A proline on a strand of ethanolamine-phosphate cytidylyltransferase sits amid the site this nanobody is modelled to bind, surrounded by aliphatic side chains, tyrosines and a few acids.

Target: MKTGITFSPFNHLHAGYVKMLEEAKKQCDYLIVGLQTNPHTDQNYKGLASQSLVERYIQLKACKYVDEIVPYITEQDLEDIMRSYQIDVRIIGEEYKGKDFTAKGYCLEKGIDIYYNKTKYTTKN

Starting nanobody: QLQLVESGGGLVQAGGSMRLSCAASRNIEDFLVGWHRQAPGKQRELVAKILDELTVYADSVKGRFTISRDNTKNTVYLQMNSLKVEDTAVYYCAAAEVTNGKRYWGQGTQVTVSS

Predicted complex (target, then binder):
């Protein structure tokens, strides 16, 4: 069983997020989603107020591509999750290609594949 | 300021059960609270955490450990069943404020599982 993981606030689970998750699920058999709880990162989607953690959890749980949801607050929490699960592929947006991101070094050290998710959603006004 | 005090650790035979408690000095409803452990010579690792109804378990403890909380007592519990020698570690309670990520640690409690 190939386990993949991706991390995001997932505020207002619109079609763009759903397509991102569809692409992520194609890379694995079991998709874990790290749900960022920090309100500061949940702001500014098209002027809409940030959704509560419970609202975002309910939306993600209804998404057929999501197999498990884990909350995290800090970058250290993200690293703890990466170490606590048997992860085969880390899925992250392709805008990070050639850049550093949390736990990249751990992925390289442990031979965890990094898949740069091509599907994007736009927030252009 | 938040203080966390762990209790319930000790010596137990493999296959046994043990319950850890983490008493907080104030209300922890808005905290992501959980347990980490550190075995000799190893890095500290996440065991379990809880926020509202959301629970997270490390793969190594799924199905054997259960985290719960009692907000009226400001206490989080870790029920550990089917204990293995590899569960031997110092177990630390940790709580992080959901809004800013500020984290507080308890002093740790030793759990030793003998074969």
């Amino acid at each position: 069983m190939k386990t993949g993981i991706t991390f995001s606030p997932f505020n207002h689970l619109h079609a763009g997020y759903v397509k991102m998750l569809e692409e992520a699920k194609k890379q694995c058999d079991y998709l874990i989603v790290g749900l960022q709880t920090n309100p500061h990162t949940d702001q500014n989607y098209k002027g809409l107020a940030s959704q509560s953690l419970v609202e975002r959890y309910i939306q993600l749980k209804a998404c057929k591509y999501v197999d498990e949801i884990v909350p995290y607050i800090t970058e250290q929490d993200l690293e703890d999750i990466m170490r606590s699960y048997q992860i085969d592929v880390r899925i992250i947006g392709e805008e990070y290609k050639g850049k550093d991101f949390t736990a990249k070094g751990y992925c390289l050290e442990k031979g965890i594949d990094i898949y740069y998710n091509k599907t994007k959603y736009t927030t252009k006004n | 300021q938040l203080q966390l005090v762990e209790s319930g650790g000790g010596l137990v035979q493999a296959g046994g059960s043990m319950r850890l408690s983490c008493a907080a000095s104030r209300n922890i409803e808005d905290f992501l609270v959980g347990w980490h452990r550190q075995a000799p010579g190893k890095q500290r690792e996440l065991v379990a955490k809880i926020l509202d109804e959301l629970t997270v378990y490390a793969d190594s403890v799924k199905g054997r450990f259960t985290i719960s909380r009692d907000n009226t007592k400001n206490t989080v519990y870790l029920q550990m069943n089917s204990l293995k020698v590899e569960d031997t570690a110092v177990y630390y309670c940790a709580a992080a404020e959901v809004t800013n990520g500020k984290r507080y640690w308890g002093q740790g409690t030793q759990v030793t599982v003998s074969s």

All structures here are predictions, and effects on binding are computed from them rather than measured. Numbering is sequential along each chain, not an antibody scheme. Each trial mutates the parent sequence, the best design so far, which changes only when a variant improves on it.

## Trial 1: E53F

Problem: Binder Glu53, in CDR2, has no steady target contact. What does phenylalanine do there?

Solution: The mutation is predicted to be beneficial and is kept. Phe53 lies against target Val54 and Tyr57, probably covering hydrophobic helix surface that glutamate left unused. Binder Arg103 also gains a salt bridge to target Asp80.

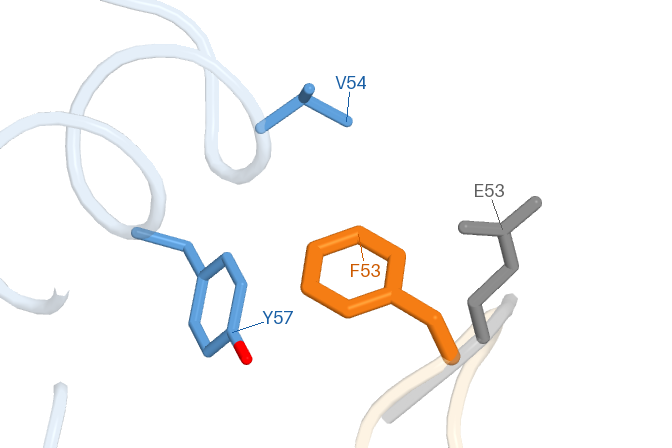
E53F, with the old side chain gray, the new one orange, and target Val54 and Tyr57 blue. Each close-up shows one of several predicted models, with close polar atoms joined by dashes; a bond that most other predictions lack is treated as absent in the text.

## Trial 2: L32V+L54D+T99Y

Problem: Binder Leu32 (CDR1) touches target Ile73, Leu54 (CDR2) touches target Leu53, Tyr57 and Pro71, and the Thr99 backbone (CDR3) hydrogen-bonds to target Asn38. How do valine, aspartate and tyrosine compare?

Solution: They come out far behind in the prediction, with no reliable pose. Aspartate on a hydrophobic patch is a plausible but unisolated cause.

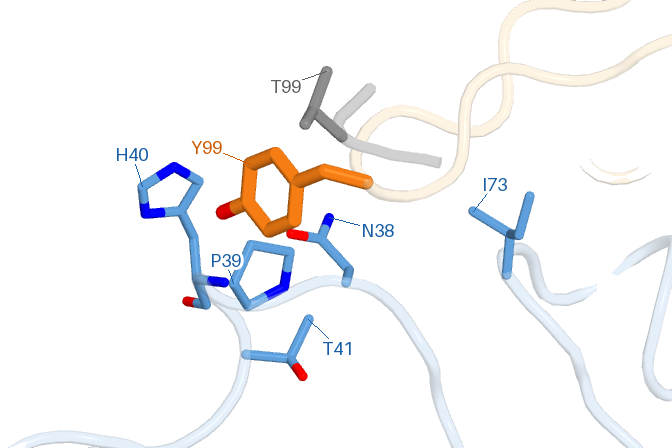
T99Y overlaid on the parent pose, near target Asn38, Pro39 and Ile73.

## Trial 3: V56L+A96T

Problem: Binder Val56 (CDR2) contacts target Val70, Pro71 and Tyr85, while Ala96 (CDR3) grazes target Ile73. What if both grow?

Solution: The calculation favors the pair, and both carry forward. Leu56 trades target Pro71 for Ile81, Thr96 settles against target Ile73, and binder Lys49 pairs with target Asp80. Either mutation may be filling spare room.

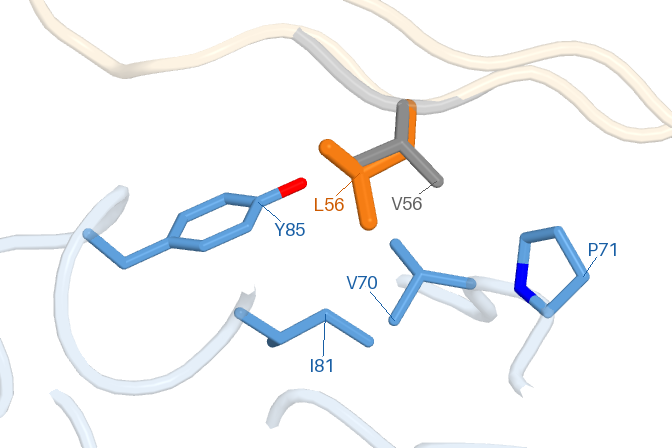
V56L among target Val70, Pro71, Ile81 and Tyr85.

## Trial 4: L56W

Problem: Binder Leu56 sits between target Val70, Ile81 and Tyr85. How does tryptophan fare?

Solution: This is a poorer predicted binder. Trp56 hydrogen-bonds to target Tyr85 but leaves Ile81, and binder Lys49 loses its salt bridges to target Asp77 and Asp80. The bulky ring probably shifts the surrounding interface.

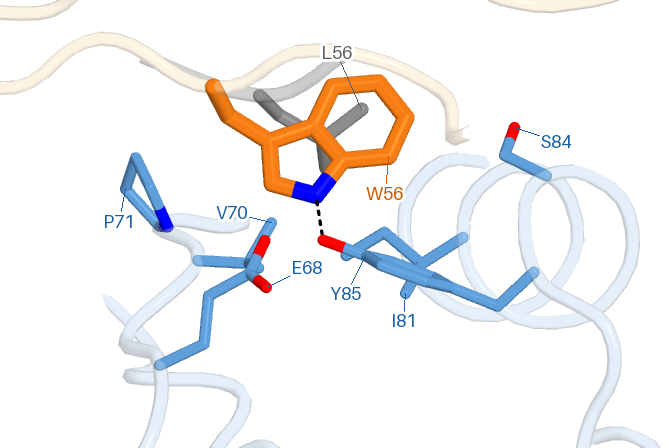
L56W with target Val70, Ile81, Ser84 and Tyr85.

## Trial 5: L32T+T96L

Problem: Binder Leu32 rests on target Pro71 and Ile73, and binder Thr96 shares that isoleucine. What if they exchange side chains?

Solution: The swap is predicted to be severely damaging, leaving no trustworthy pose. Threonine may cover too little at 32, or leucine may crowd 96.

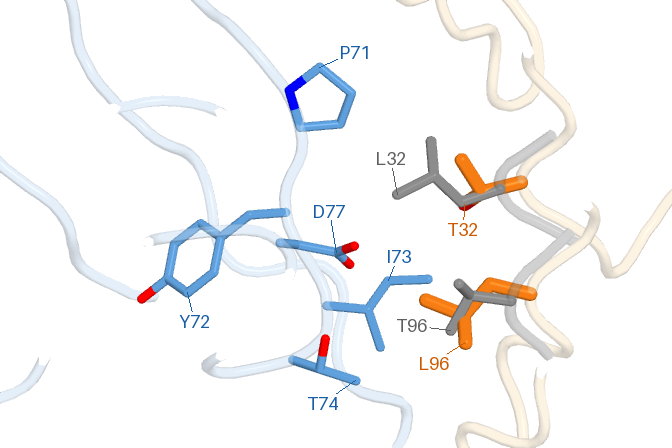
L32T+T96L near target Pro71, Ile73 and Asp77.

## Trial 6: L32R

Problem: Binder Leu32 covers target Pro71 and Ile73, near the target's Asp77. What does arginine do here?

Solution: It is strongly disfavored by the calculation, and no convincing complex forms. This lone mutation suggests that the spot cannot accommodate a long, charged side chain.

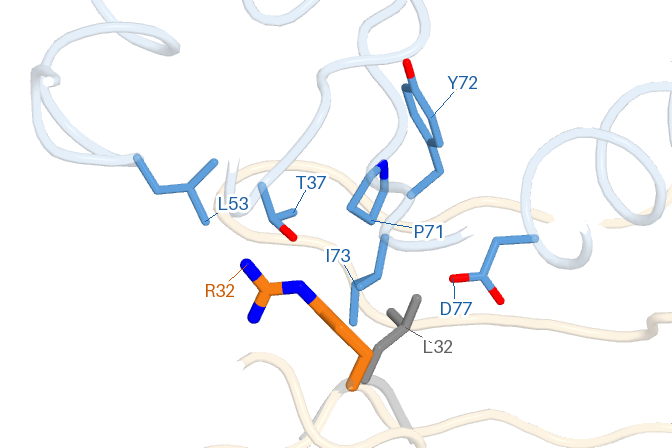
L32R overlaid on the parent pose, near target Pro71, Ile73 and Asp77.

## Trial 7: F53G+V98S

Problem: Binder Phe53 covers target Leu53, Val54 and Tyr57, and binder Val98 meets target Asn38 and Ile73. What if both shrink?

Solution: The variant falls far behind in the prediction. Gly53 makes no lasting contact, while Ser98 has a backbone hydrogen bond to target Asn38. Uncovering the helix probably contributes.

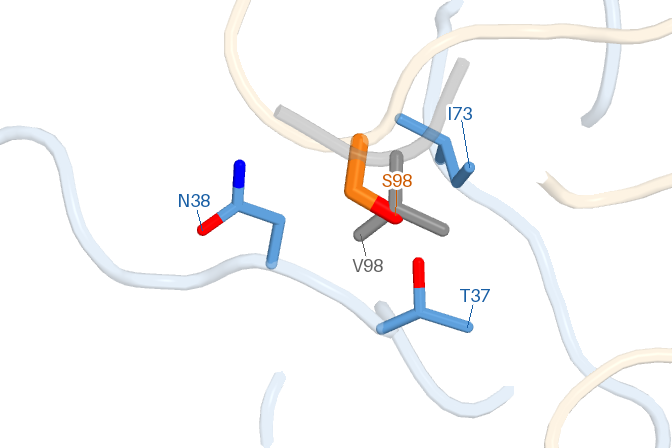
V98S beside target Thr37, Asn38 and Ile73.

## Trial 8: L51T

Problem: Binder Leu51, in CDR2, touches target Thr37 and Leu53. How does threonine compare?

Solution: It is predicted to be deleterious. Thr51 contacts target Pro71 instead, and binder Leu54 also loses target Leu53. Threonine seems too short and polar to cover this surface.

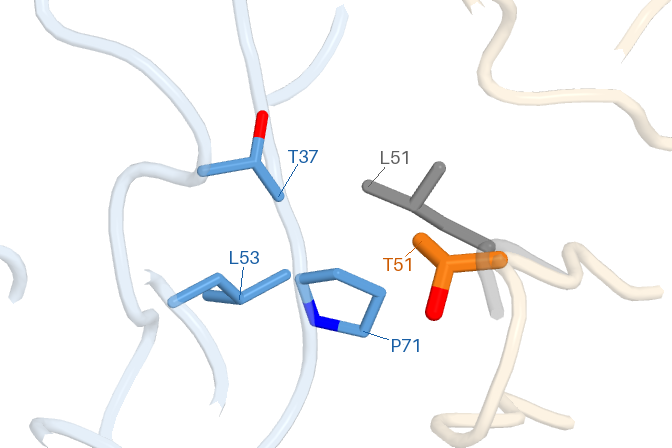
L51T with target Thr37, Leu53 and Pro71.

## Trial 9: L32D+F53W+L54K

Problem: Between them, binder Leu32, Phe53 and Leu54 cover target Leu53, Val54, Tyr57, Pro71 and Ile73. What comes of two charges and a larger ring?

Solution: The result is a much poorer predicted binder with no dependable pose. Burying charges is the likely cost, and tryptophan cannot be judged separately.

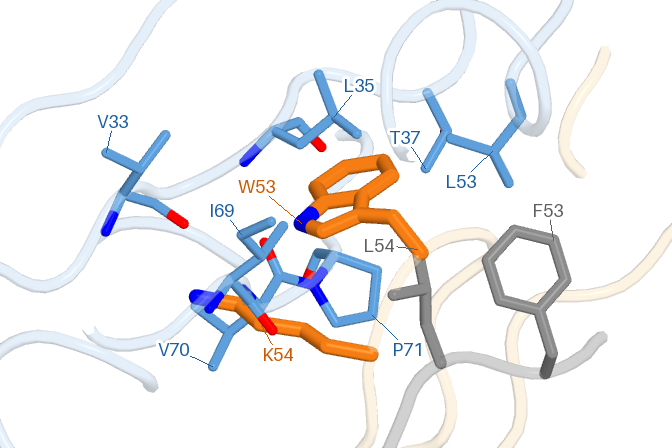
F53W+L54K overlaid on the parent pose, near target Leu53, Val70 and Pro71.

## Trial 10: L51F+Y57H+V98A

Problem: In the binder, Leu51 touches target Thr37 and Leu53, Tyr57 skims target Tyr85, and Val98 meets target Asn38 and Ile73. How do phenylalanine, histidine and alanine fare?

Solution: The trio is predicted to be advantageous and enters the parent sequence. Phe51 keeps leucine's partners and adds target Pro71 and Ile73, His57 remains peripheral, and Ala98 touches target Pro39. Binder Leu32 also gains target Tyr72 and Asp77. The broad ring at 51 may help, though its share is not isolated.

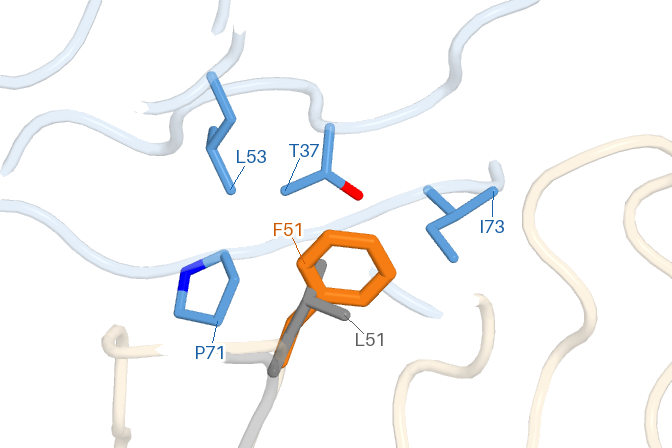
L51F among target Thr37, Leu53, Pro71 and Ile73.

## Trial 11: E97S+R103H

Problem: In CDR3, Glu97 brushes target Ile73, and Arg103 forms salt bridges with target Asp77 and Asp80. What happens with serine and histidine?

Solution: The pair comes out ahead in the prediction and is retained. His103 hydrogen-bonds to target Thr74 and nestles against it and Gln76, while Ser97 remains marginal. That fit may outweigh the salt bridges, or removing glutamate may ease repulsion from the target's acids.

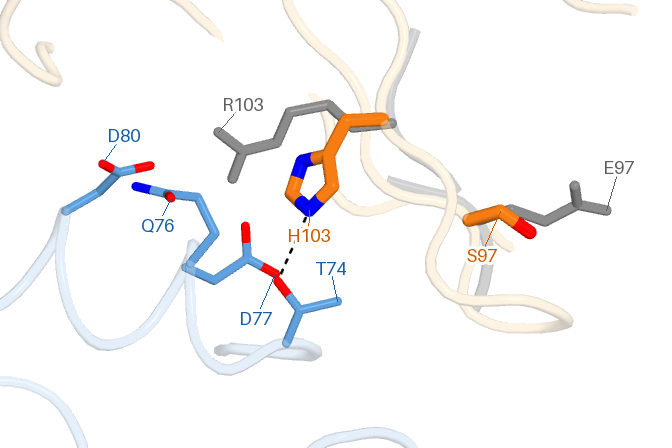
E97S+R103H with target Thr74, Gln76, Asp77 and Asp80.

## Trial 12: L32V+F53V+L56Y

Problem: Binder Leu32 contacts target Pro71, Tyr72, Ile73 and Asp77; Phe53 covers target Leu53, Val54 and Tyr57; Leu56 meets target Val70, Pro71 and Ile81. What if two shrink and one grows?

Solution: The calculation heavily disfavors this and finds no credible pose. Valine at 32 and a large ring at 56 both echo earlier setbacks, but the causes cannot be separated.

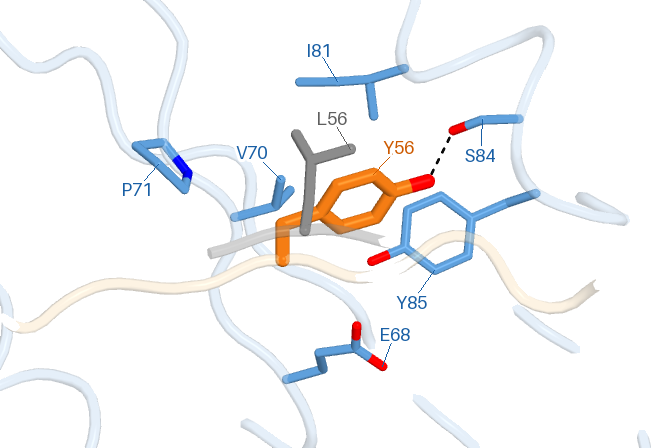
L56Y near target Val70, Pro71, Ile81 and Tyr85.

## Trial 13: F51L+D52N+T96D

Problem: Binder Phe51 spans target Thr37, Leu53, Pro71 and Ile73; Asp52 grazes target Leu53; Thr96 touches target Ile73 and hydrogen-bonds to Asp77. How do leucine, asparagine and aspartate compare?

Solution: Together they are predicted to be deleterious. Leu51 reaches only target Thr37 and Leu53, Asn52 hardly engages, and Asp96 lies close to target Asp77. Lost packing and charge repulsion could both contribute.

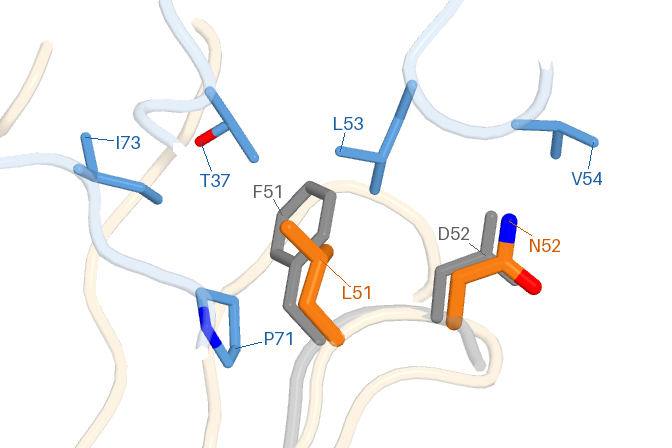
F51L+D52N with target Thr37, Leu53, Val54 and Pro71.

## Trial 14: L32H+G101E

Problem: Binder Leu32 lies against target Pro71, Tyr72, Ile73 and Asp77, and binder Gly101 just reaches target Thr74. What do histidine and glutamate change?

Solution: The pair is predicted to be neutral and is not kept. His32 retains the first three partners and hydrogen-bonds to target Thr37, while Glu101 meets target Ile73 and Thr74. Lost contacts at binder Leu46 and Phe51 may offset these gains.

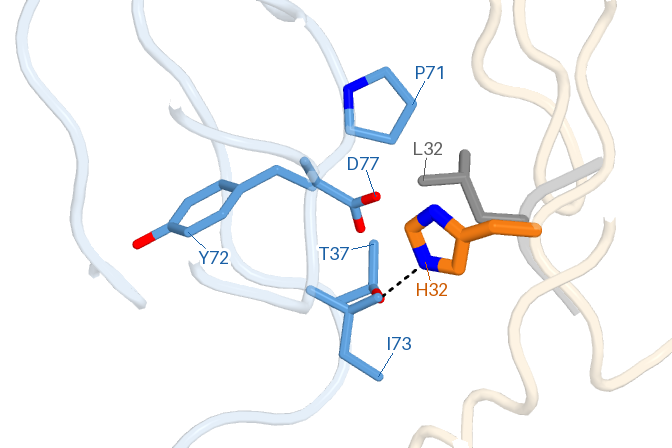
L32H among target Thr37, Pro71, Tyr72 and Ile73.

## Trial 15: F51Q+A58Y

Problem: Binder Phe51 covers target Thr37, Leu53, Pro71 and Ile73, and binder Ala58 touches target Ser84. How do glutamine and tyrosine fare?

Solution: They make a far poorer predicted binder. Gln51 hydrogen-bonds to target Thr37 and Asn38 but gives up Leu53 and Pro71. Tyr58 bonds to the backbone of target Ser84, while binder Asp59 loses its own bond there. The new hydrogen bonds apparently cannot repay these losses.

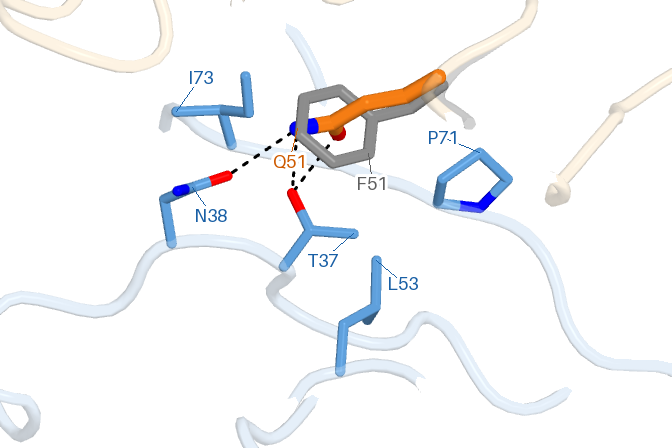
F51Q with target Thr37, Asn38, Leu53 and Pro71.

## Trial 16: V33T+F53I

Problem: Binder Val33 has no regular target partner, while Phe53 rests on target Leu53, Val54 and Tyr57. What do threonine and isoleucine do?

Solution: The prediction is essentially level, so the parent sequence stands. Thr33 stays uninvolved, and Ile53 still reaches target Val54 and Tyr57, suggesting that this contact need not be aromatic.

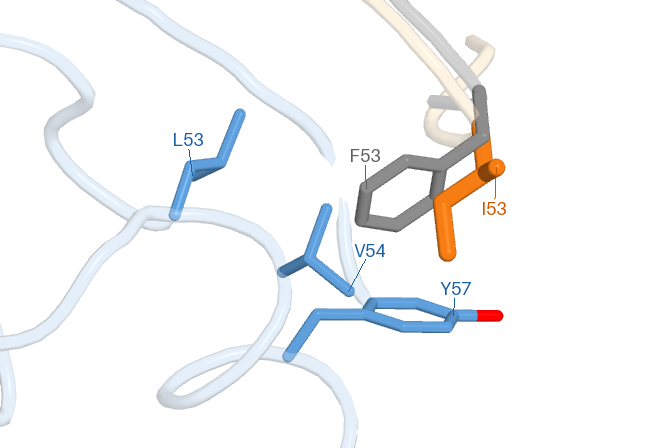
F53I beside target Leu53, Val54 and Tyr57.

## Trial 17: H57Y

Problem: The backbone of binder His57 hydrogen-bonds to target Tyr85. What does restoring tyrosine do?

Solution: The reversal is predicted to be neutral and is not adopted. The bond persists, as expected for a backbone interaction, so Y57H probably contributed little in trial 10.

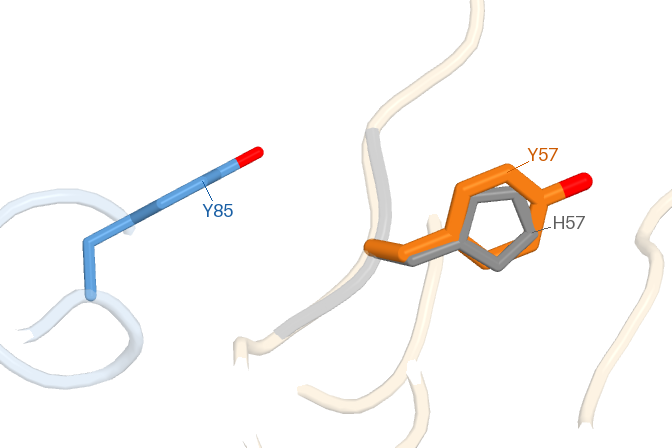
H57Y next to target Tyr85.

## Trial 18: F51Y

Problem: Binder Phe51 contacts target Thr37, Leu53, Pro71 and Ile73. What does an added hydroxyl do?

Solution: It is predicted to be tolerated without advantage, so phenylalanine stays. Tyr51 keeps those partners and hydrogen-bonds to target Asn38. The ring's packing appears to matter more than that extra bond.

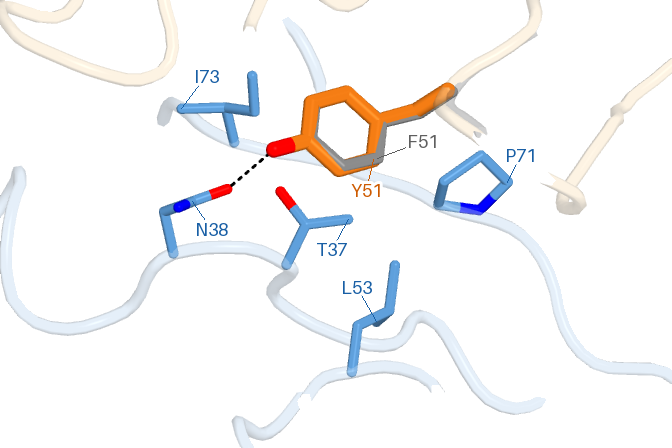
F51Y with target Thr37, Asn38, Leu53 and Pro71.

## Trial 19: F53G+T55N

Problem: Binder Phe53 covers target Leu53, Val54 and Tyr57, while Thr55 skirts target Ile69, Val70 and Pro71. How do glycine and asparagine compare?

Solution: They are predicted to be highly damaging. Gly53 loses hold of the helix, Asn55 stays peripheral, and binder Leu46 and Leu56 shed contacts. As in trial 7, the missing side chain at 53 is the likeliest cause, though it never changes to glycine alone.

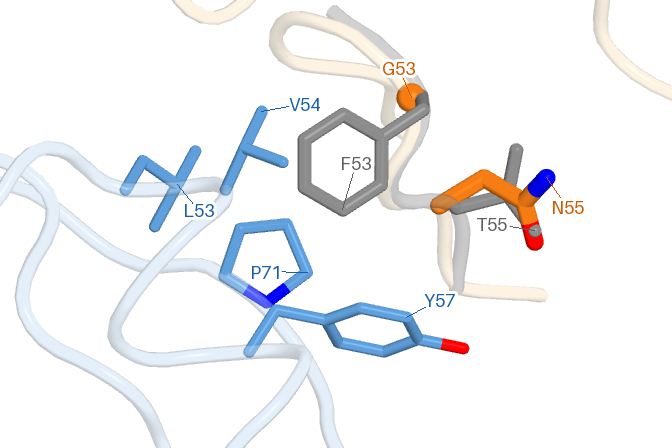
F53G+T55N near target Leu53, Val54, Tyr57 and Pro71.

## What the target wants

The best design comes from trial 11. A far better predicted binder than the start, with a confidently modelled interface, it carries L51F+E53F+V56L+Y57H+A96T+E97S+V98A+R103H.

Final nanobody: QLQLVESGGGLVQAGGSMRLSCAASRNIEDFLVGWHRQAPGKQRELVAKIFDFLTLHADSVKGRFTISRDNTKNTVYLQMNSLKVEDTAVYYCAATSATNGKHYWGQGTQVTVSS

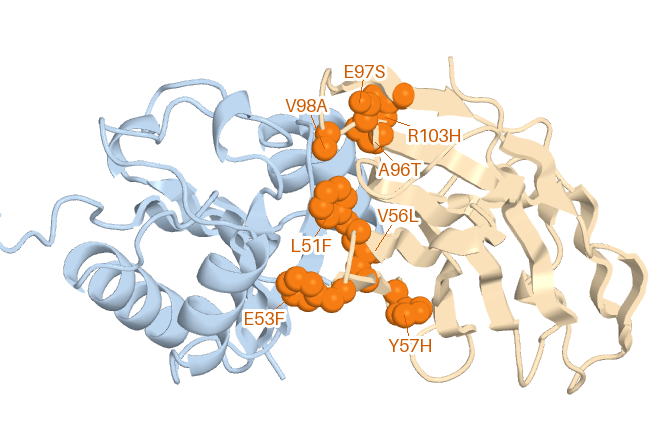
The final complex, with the target pale blue, the binder pale orange and mutated side chains as orange spheres.

The predictions favor hydrophobic cover over target Pro71, Ile73 and the helix bearing Leu53, Val54 and Tyr57. On the binder, that means phenylalanine or tyrosine at 51, phenylalanine or isoleucine at 53, and leucine at 32, 54 and 56. Histidine at 32 is also tolerated, at least alongside G101E.

Around this core, the favored design places small, polar Thr96 against target Asp77 and His103 against target Thr74. Its framework adds Leu46 on target Ile81, Asp59 bonded to target Ser84 and Gln86, and Lys62 paired with target Glu68.

The calculations argue against arginine at binder position 32, threonine at 51 and tryptophan at 56. Less directly, combined mutations warn against short side chains at 32, glycine at 53, charge at 54, an acid at 96, and trading the ring at 51 for hydrogen bonds.